Nanobody substitutions at an aromatic site on a UPAR/Ly6 domain

The most distinctive residue of this site was a phenylalanine near the end of a strand, surrounded in the starting complex by side chains from both the framework and the loops of a nanobody. It belonged to the target, a UPAR/Ly6 domain-containing protein from Laurasiatheria. All structures and outcomes described here were computed, and none came from experiment.

Target sequence: PRRVQGLCVLLSLPKVSEWATLCMVCNNFKRGHCLRGKANCTMEQGPGCRTRDFFIFTERDGWSYNHTQLDCFDHCLPSSFHFGVLKISSFCCKGQDFCNRYQGKGQEWKPR

Starting nanobody: QVQLVESGGGLVQAGGSLTLSCVASGRVSSIDAMGWFRQAPGKEREFVAAITVRSGVANYADSVKGRFTISRDDAKNTVYLQMNSLKPEETAVYYCAAVLLESSTSPEGDQIYWGQGTQVTVSS

Co-folded model of the target and the binder:
Amino acid sequence: PRRVQGLCVLLSLPKVSEWATLCMVCNNFKRGHCLRGKANCTMEQGPGCRTRDFFIFTERDGWSYNHTQLDCFDHCLPSSFHFGVLKISSFCCKGQDFCNRYQGKGQEWKPR
Amino acid sequence: QVQLVESGGGLVQAGGSLTLSCVASGRVSSIDAMGWFRQAPGKEREFVAAITVRSGVANYADSVKGRFTISRDDAKNTVYLQMNSLKPEETAVYYCAAVLLESSTSPEGDQIYWGQGTQVTVSS
Repeated sequence: PRRVQGLCVLLSLPKVSEWATLCMVCNNFKRGHCLRGKANCTMEQGPGCRTRDFFIFTERDGWSYNHTQLDCFDHCLPSSFHFGVLKISSFCCKGQDFCNRYQGKGQEWKPR
Repeated sequence: QVQLVESGGGLVQAGGSLTLSCVASGRVSSIDAMGWFRQAPGKEREFVAAITVRSGVANYADSVKGRFTISRDDAKNTVYLQMNSLKPEETAVYYCAAVLLESSTSPEGDQIYWGQGTQVTVSS
């Protein structure tokens, strides 16, 4: 009874990844700073925290990093998408609160 | 699904100006970027300008930089393209486009939505 009660309390503690994961939100992250829309969000299920790096193509410079967005997205999958001269690369992390804040160091493009 | 309706096209003399508008409706909260493309007769559709929705970052084709300005009204889900100093080679059908970067499990499979286009004719 006492051992069972103590074990039940420990076993009943929610796992962060099963209940919620906290993610950083930022609409324009650049050079280590959130320039627009800093906040937090909660993912109850799914892959959790999203990082999206935006690249811009010009004939003079080719592809260059522009900025990063961070948010919660319940269908997050790694992807890359082109829209005119924009390339948007998406990355996902889970299982650790704010795991996407380090991936938003967006001055350097990191292939995945 | 998203619907895009362009307006503001027409006939203008070289050196003139026009403003195009594009109103988005439907599932507009999921739009990540909006932009303009154009297609001249016998040519492929080419990028003109885009603006990211949440970050507000504008991007332009090199050929229009300094003459065209893209902007967005969040409350109206409307993107504008101000075109100044127009050249005859910019005669084309101008298309509004919107990008939704939803899950790969989306049944649509296509992440770009297009409007019907609006004709811009620049006379010499």

Numbering ran sequentially along each chain, without an antibody scheme. The phenylalanine, target F83, was contacted by binder A33, F37, A50, A97, V99 and I112. Elsewhere, binder D32 formed a salt bridge with target R52, and CDR2 lay against target N27, N28, R36, H67 and Q69. Each mutant was made from, and compared with, the best design so far, termed the incumbent.

1. R54→L in CDR2, with S104→G in CDR3, left predicted binding about the same. Binder R54 had formed a salt bridge with target D71 and hydrogen bonds to Q69 and the R36 backbone, but lay near the like charges of target R50 and R52. Leucine simply packed against N27 and Q69, so the loss of polar bonds may have been offset by relief of repulsion. Position 104 only grazed the target with either residue. The starting design remained the incumbent.

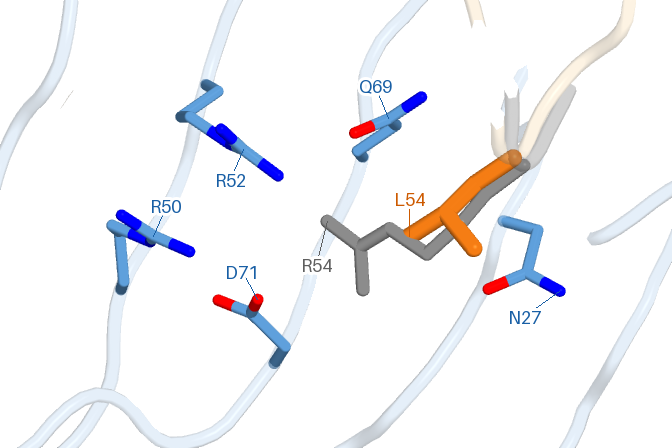
R54→L near target R50, R52, Q69 and D71, with the old side chain gray, the new one orange and target residues blue. Here and below, any dashes link polar atoms that lie close in one sampled model; the text counts only contacts that most of the models share.

2. T52→V and R54→A, both in CDR2, were predicted to strengthen binding. Valine, similar to threonine in shape but without its hydroxyl, kept the contact with target F54 and exchanged L86 for H67. Alanine retained only the packing on target N27. A more hydrophobic partner for the aromatic ring and less positive charge beside the target arginines could each have helped, but their effects were not separated. This mutant became the incumbent.

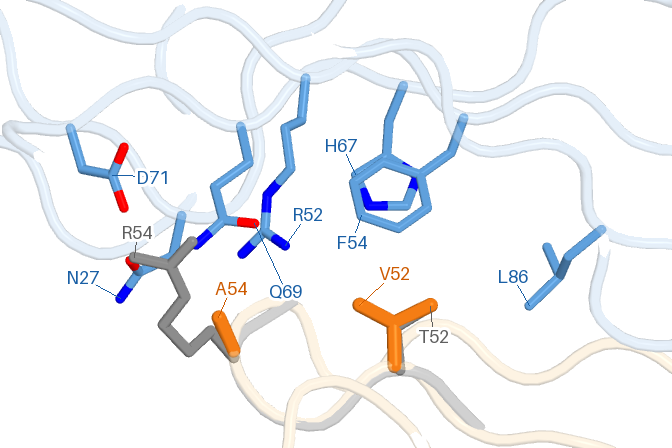
T52→V and R54→A among target N27, R52, F54, H67 and L86.

3. The CDR3 pair A97→W and S104→Q gave a poorer predicted binder. Tryptophan still contacted target F83, and binder W114 joined it, but binder A33 and A50 lost that ring and F37 lost target G84. The bulky indole probably crowded the space that F83 had occupied. Position 104 moved from target L77 to H75.

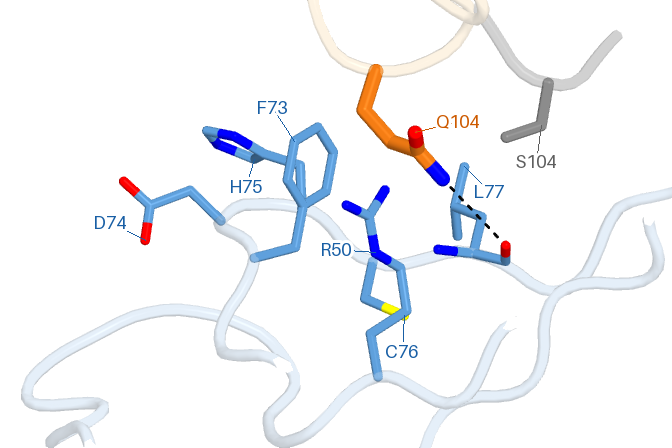
S104→Q near target H75 and L77, with the old binder laid onto the new pose.

4. A50→V and V52→Y in CDR2, together with E108→N in CDR3, were disfavored by the calculation. Tyrosine kept the contacts with target F54 and H67, whereas position 50 left F83 for L86, and N108 only brushed target S79. The pose shifted, separating binder A33 from target F83 and binder F37 and F47 from G84. New hydrogen bonds from binder N59 and D62 apparently did not compensate.

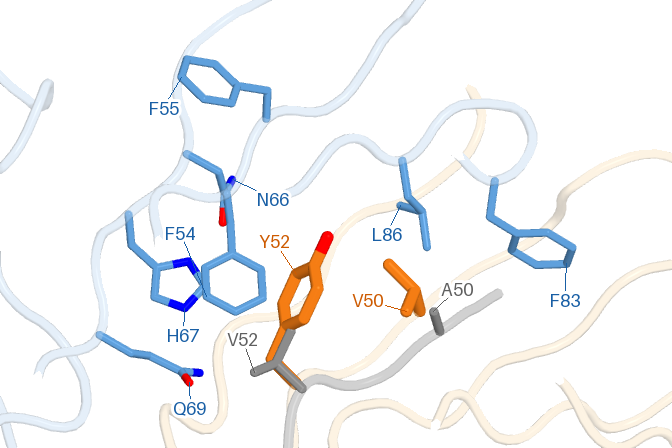
A50→V and V52→Y beside target F54, H67, F83 and L86.

5. D32→E in CDR1 and A97→Y in CDR3 were predicted to diminish binding sharply. The longer acid gave up the salt bridge with target R52, instead packing on F54 and hydrogen-bonding to Q69. Tyrosine touched target F83, but the pose shifted, and binder A33, F37 and F47 lost contacts with F83 or G84. The resemblance to mutant 3 suggested that position 97 had little room for a ring.

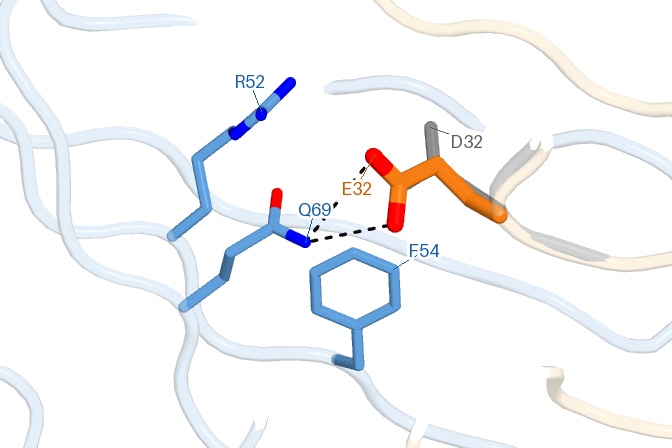
D32→E near target R52, F54 and Q69, with the old binder laid onto the new pose.

6. For A54→N with S104→T, the predicted effect was negative. Asparagine packed on target N27 just as alanine had, adding a polar group without a new hydrogen bond. Threonine loosened the contact with target L77 and only skimmed H75 and S79. These small differences did not clearly explain the outcome.

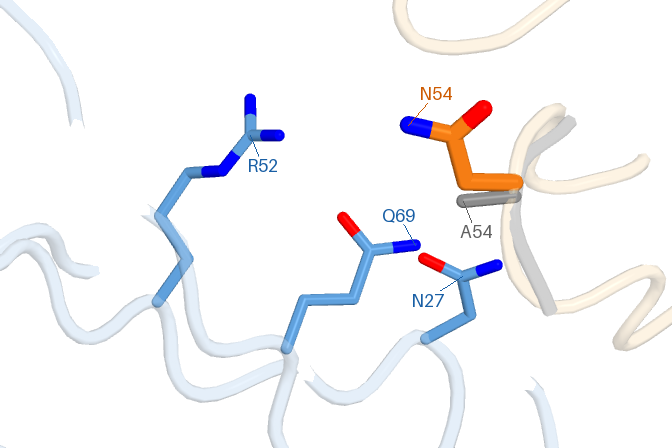
A54→N beside target N27, R52 and Q69.

7. A54→G, combined with T105→H and I112→Y in CDR3, was strongly disfavored by the calculation. Glycine replaced the packing on target N27 with a backbone hydrogen bond to R36, and histidine made a new contact with target H75. Tyrosine kept target F83 and bonded to the H82 backbone, but lost F81. Poorer aromatic packing or a more flexible CDR2 may have contributed, although the contacts hardly accounted for so large a decline.

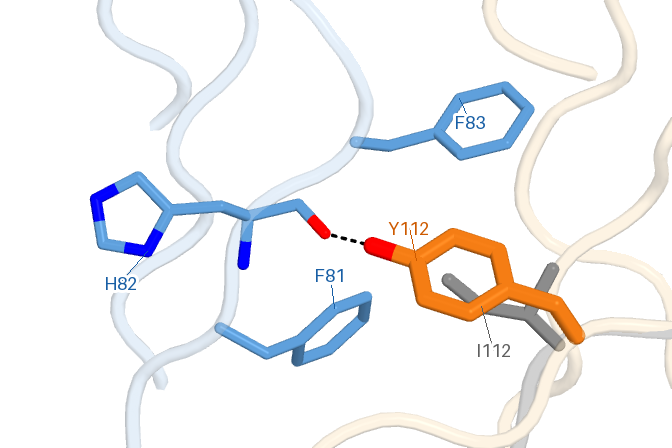
I112→Y against target F81, H82 and F83.

8. G35→P in CDR1, with L101→R and S104→F in CDR3, produced a far poorer predicted binder. No reliable complex was obtained, so only the former contacts could be interpreted. Binder G35 had lain at the edge of target F83, L101 against F81 and I88, and S104 against L77. Proline may have distorted the binder's strand, and arginine would have brought positive charge toward target R50 and R52.

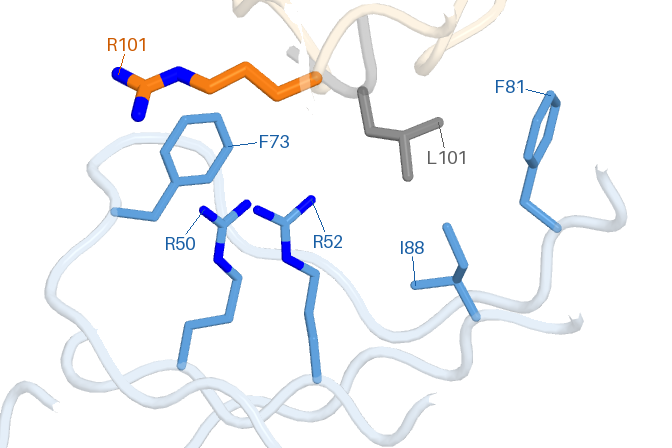
L101→R near target R50, R52, F81 and I88, with the mutant laid onto the earlier design's pose.

9. G35→I and P107→L, the latter in CDR3, were predicted to weaken binding greatly. The calculation could not place this nanobody with confidence. The original residues had made only glancing contact, G35 with target F83 and P107 with F81. Glycine may have mattered for the space it left open, although removing proline could also have altered the loop.

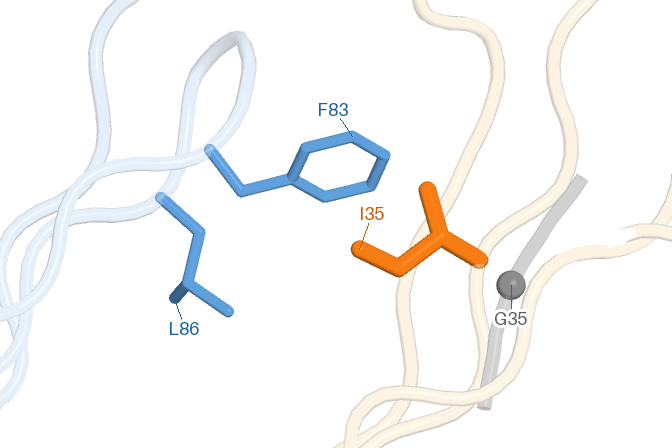
G35→I beside target F83 and L86.

10. The predicted effect of E102→F and S104→A, both in CDR3, was negative. Phenylalanine turned a marginal contact with target F73 into steady packing, and binder D110 gained F81. However, position 104 lost its packing on target L77, and binder I112 lost F83. The loop seemed to have gained at the periphery at the expense of the center.

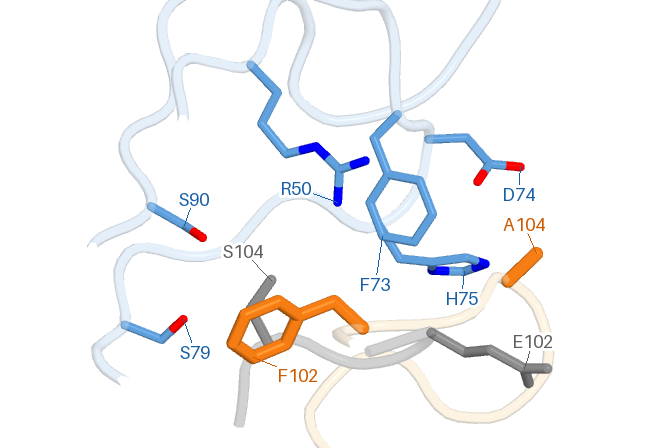
E102→F and S104→A near target F73, D74 and H75, with the old binder laid onto the new pose.

11. Introducing D32→Y, G35→Y and I112→F was predicted to diminish binding severely. No dependable pose emerged. The substitutions removed the acid paired with target R52 and placed rings at positions bordering F83, which suggested overcrowding, though no single change could be blamed.

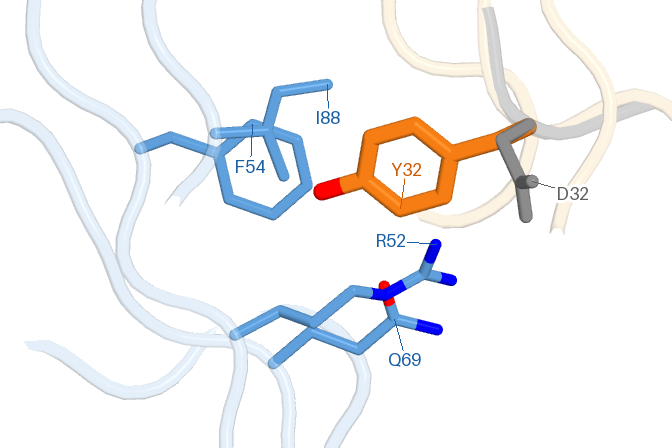
D32→Y near target R52 and F54, with the mutant laid onto the earlier design's pose.

12. A33→I, G56→R and L101→E, one in each CDR, were predicted to boost binding. Isoleucine kept target F83 and also reached I88, which position 101 vacated, along with F81, as glutamate moved onto F73. Arginine packed on target R36 despite their like charges, while binder S55 lost its backbone hydrogen bond there. Binder F47 gained target F83, N59 bonded to N66, and D62 packed on T58. Fuller enclosure of F83 and an acid near the target's arginines were plausible explanations, but neither was isolated. All three substitutions entered the new incumbent.

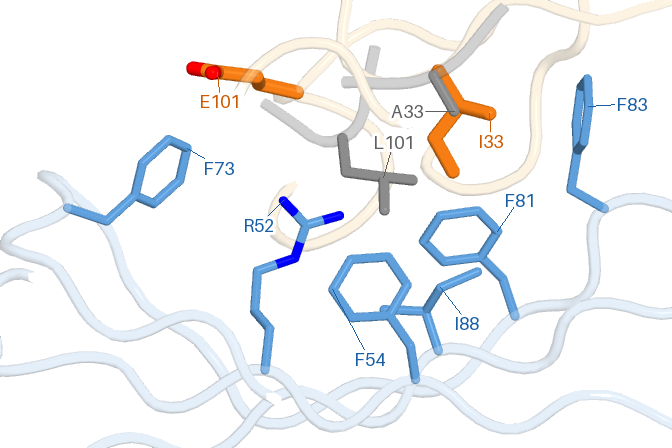
A33→I and L101→E among target F73, F81, F83 and I88.

13. D32→T and G35→R, with V57→P in CDR2, yielded a much poorer predicted binder. Its position on the target was uncertain. Threonine could not preserve the salt bridge with target R52, arginine put a long, charged chain beside F83, and proline replaced a valine packed on H67. Any of these could have been disruptive.

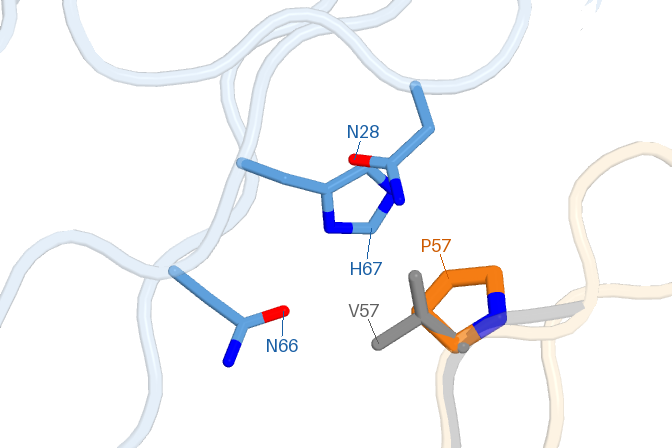
V57→P near target N28, N66 and H67, with the mutant laid onto the earlier design's pose.

14. G35→N, A54→D and R56→N were together predicted to weaken binding. In CDR2, aspartate kept target N27 and added a backbone hydrogen bond to R36, against which N56 still packed. N35 contacted target F83, as did binder W114, but binder I33 and F47 lost that ring, and I33 exchanged target I88 for L86. A side chain at position 35 thus appeared to displace better partners of F83.

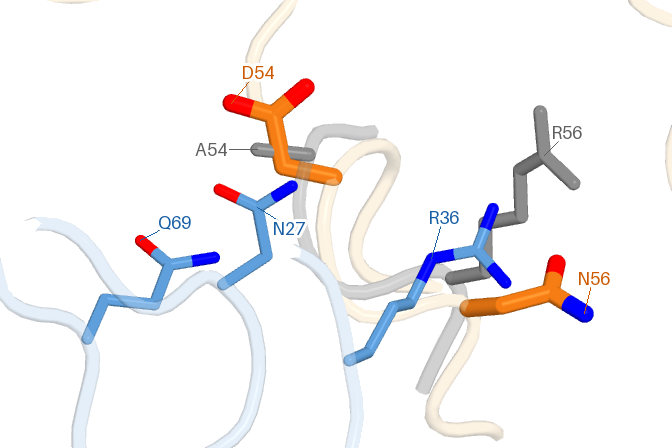
A54→D and R56→N beside target N27, R36 and Q69.

15. A50→F, with D110→T in CDR3, made no clear difference to predicted binding. Phenylalanine spread across target I56, F83, V85 and L86, threonine packed on F81, and binder E101 formed a salt bridge with target R52. Against this, binder I33 lost target I88, F37 lost G84 and F47 lost F83, while binder D62 approached the like charge of target E59. Gains and losses seemingly balanced, and the incumbent was retained.

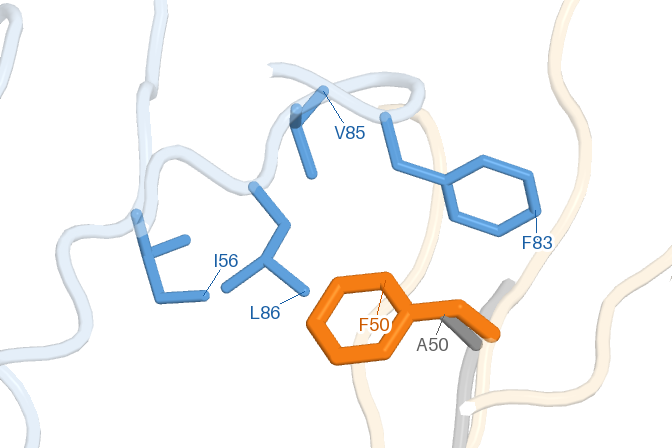
A50→F against target I56, F83, V85 and L86.

16. The calculation disfavored G35→V and A50→H combined with S103→G in CDR3. Histidine left target F83 for L86, as valine had at this position, and V35 and G103 made only faint contacts. The pose shifted, with binder I33 losing target F83 and I88, and F37 losing G84. New contacts, including a hydrogen bond from binder E102 to target S79, apparently could not replace this packing.

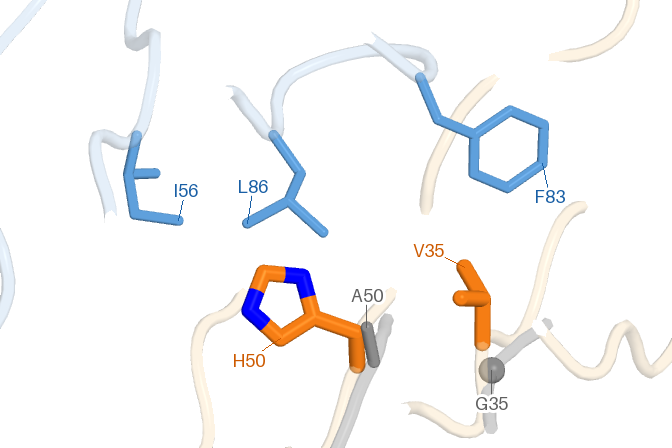
G35→V and A50→H near target I56, F83 and L86.

17. With D32→Y and the CDR3 substitution A98→L, predicted binding was essentially unchanged. Tyrosine hydrogen-bonded to target R52 and packed on it and F54, while binder E101 left target F73 to take over the salt bridge. Leucine scarcely reached F83. Position 32 therefore did not require an acid, at least when another was available nearby. Neither substitution was carried forward.

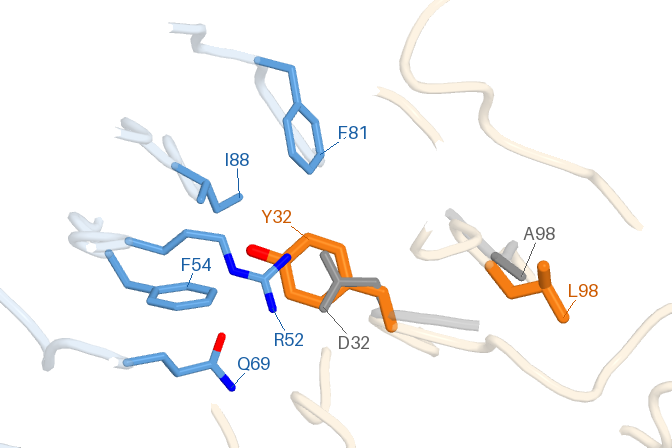
D32→Y and A98→L among target R52, F54, F81 and I88.

18. V52→I, E101→D and S104→A had a neutral predicted effect. Isoleucine packed on target F54 as valine had. Aspartate kept target F73 and formed salt bridges with R50 and R52, but also approached the like charge of D71. Alanine lost the backbone hydrogen bond that S104 had made to target S79 in this incumbent. These changes may have cancelled, and none was kept.

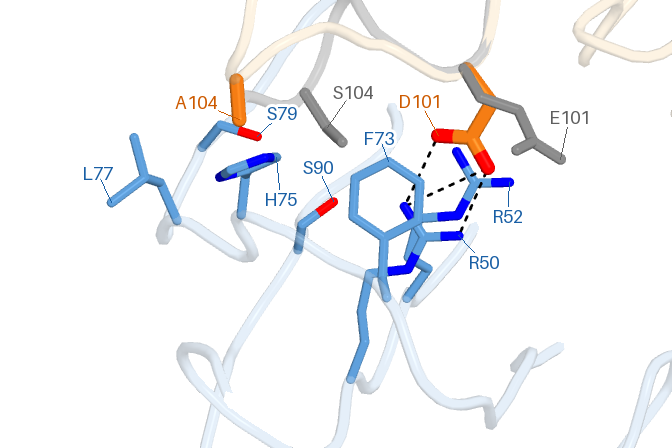
E101→D and S104→A near target R50, R52, F73, L77 and S79.

The best design overall was mutant 12, carrying A33→I, T52→V, R54→A, G56→R and L101→E. It was a far better predicted binder than the starting nanobody, and its interface was modelled with confidence.

Final nanobody: QVQLVESGGGLVQAGGSLTLSCVASGRVSSIDIMGWFRQAPGKEREFVAAIVVASRVANYADSVKGRFTISRDDAKNTVYLQMNSLKPEETAVYYCAAVLEESSTSPEGDQIYWGQGTQVTVSS

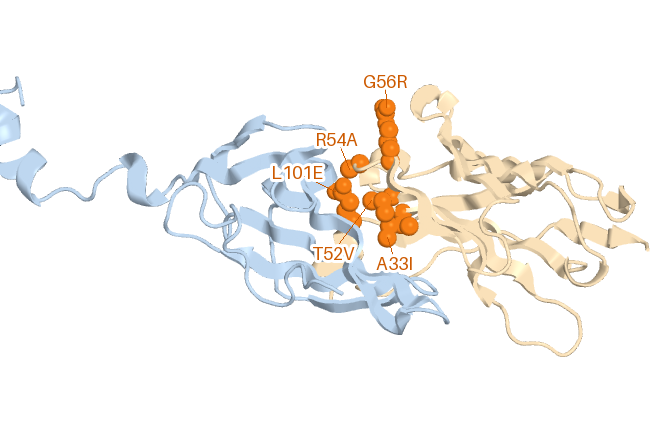
The final complex, with the target pale blue, the binder pale orange and side chains differing from the start shown as orange spheres.

The predictions favored, above all, a close hydrophobic enclosure of target F83 and its neighbors F81, G84, V85 and I88. Binder I33, V99 and I112 supplied aliphatic surface, framework F37 and F47 supplied rings, and G35, A50 and A97 appeared to leave the necessary room. Every mutant with a side chain at position 35 or a ring at 97 was disfavored, although each carried other substitutions. Position 50 accommodated phenylalanine without a net gain.

Around this center, the calculations favored a branched aliphatic residue at binder position 52 against target F54, alanine at 54 beside target N27, and acids at 32 and 101 near target R50 and R52, with tyrosine tolerated at 32. Binder S55 and N59 provided hydrogen bonds to target H67 and N66, and R56 was accepted beside target R36. The main things to avoid, by these predictions, were positive charge directed at target R50 and R52, and any bulk or peripheral contact that came at the cost of the packing around F83.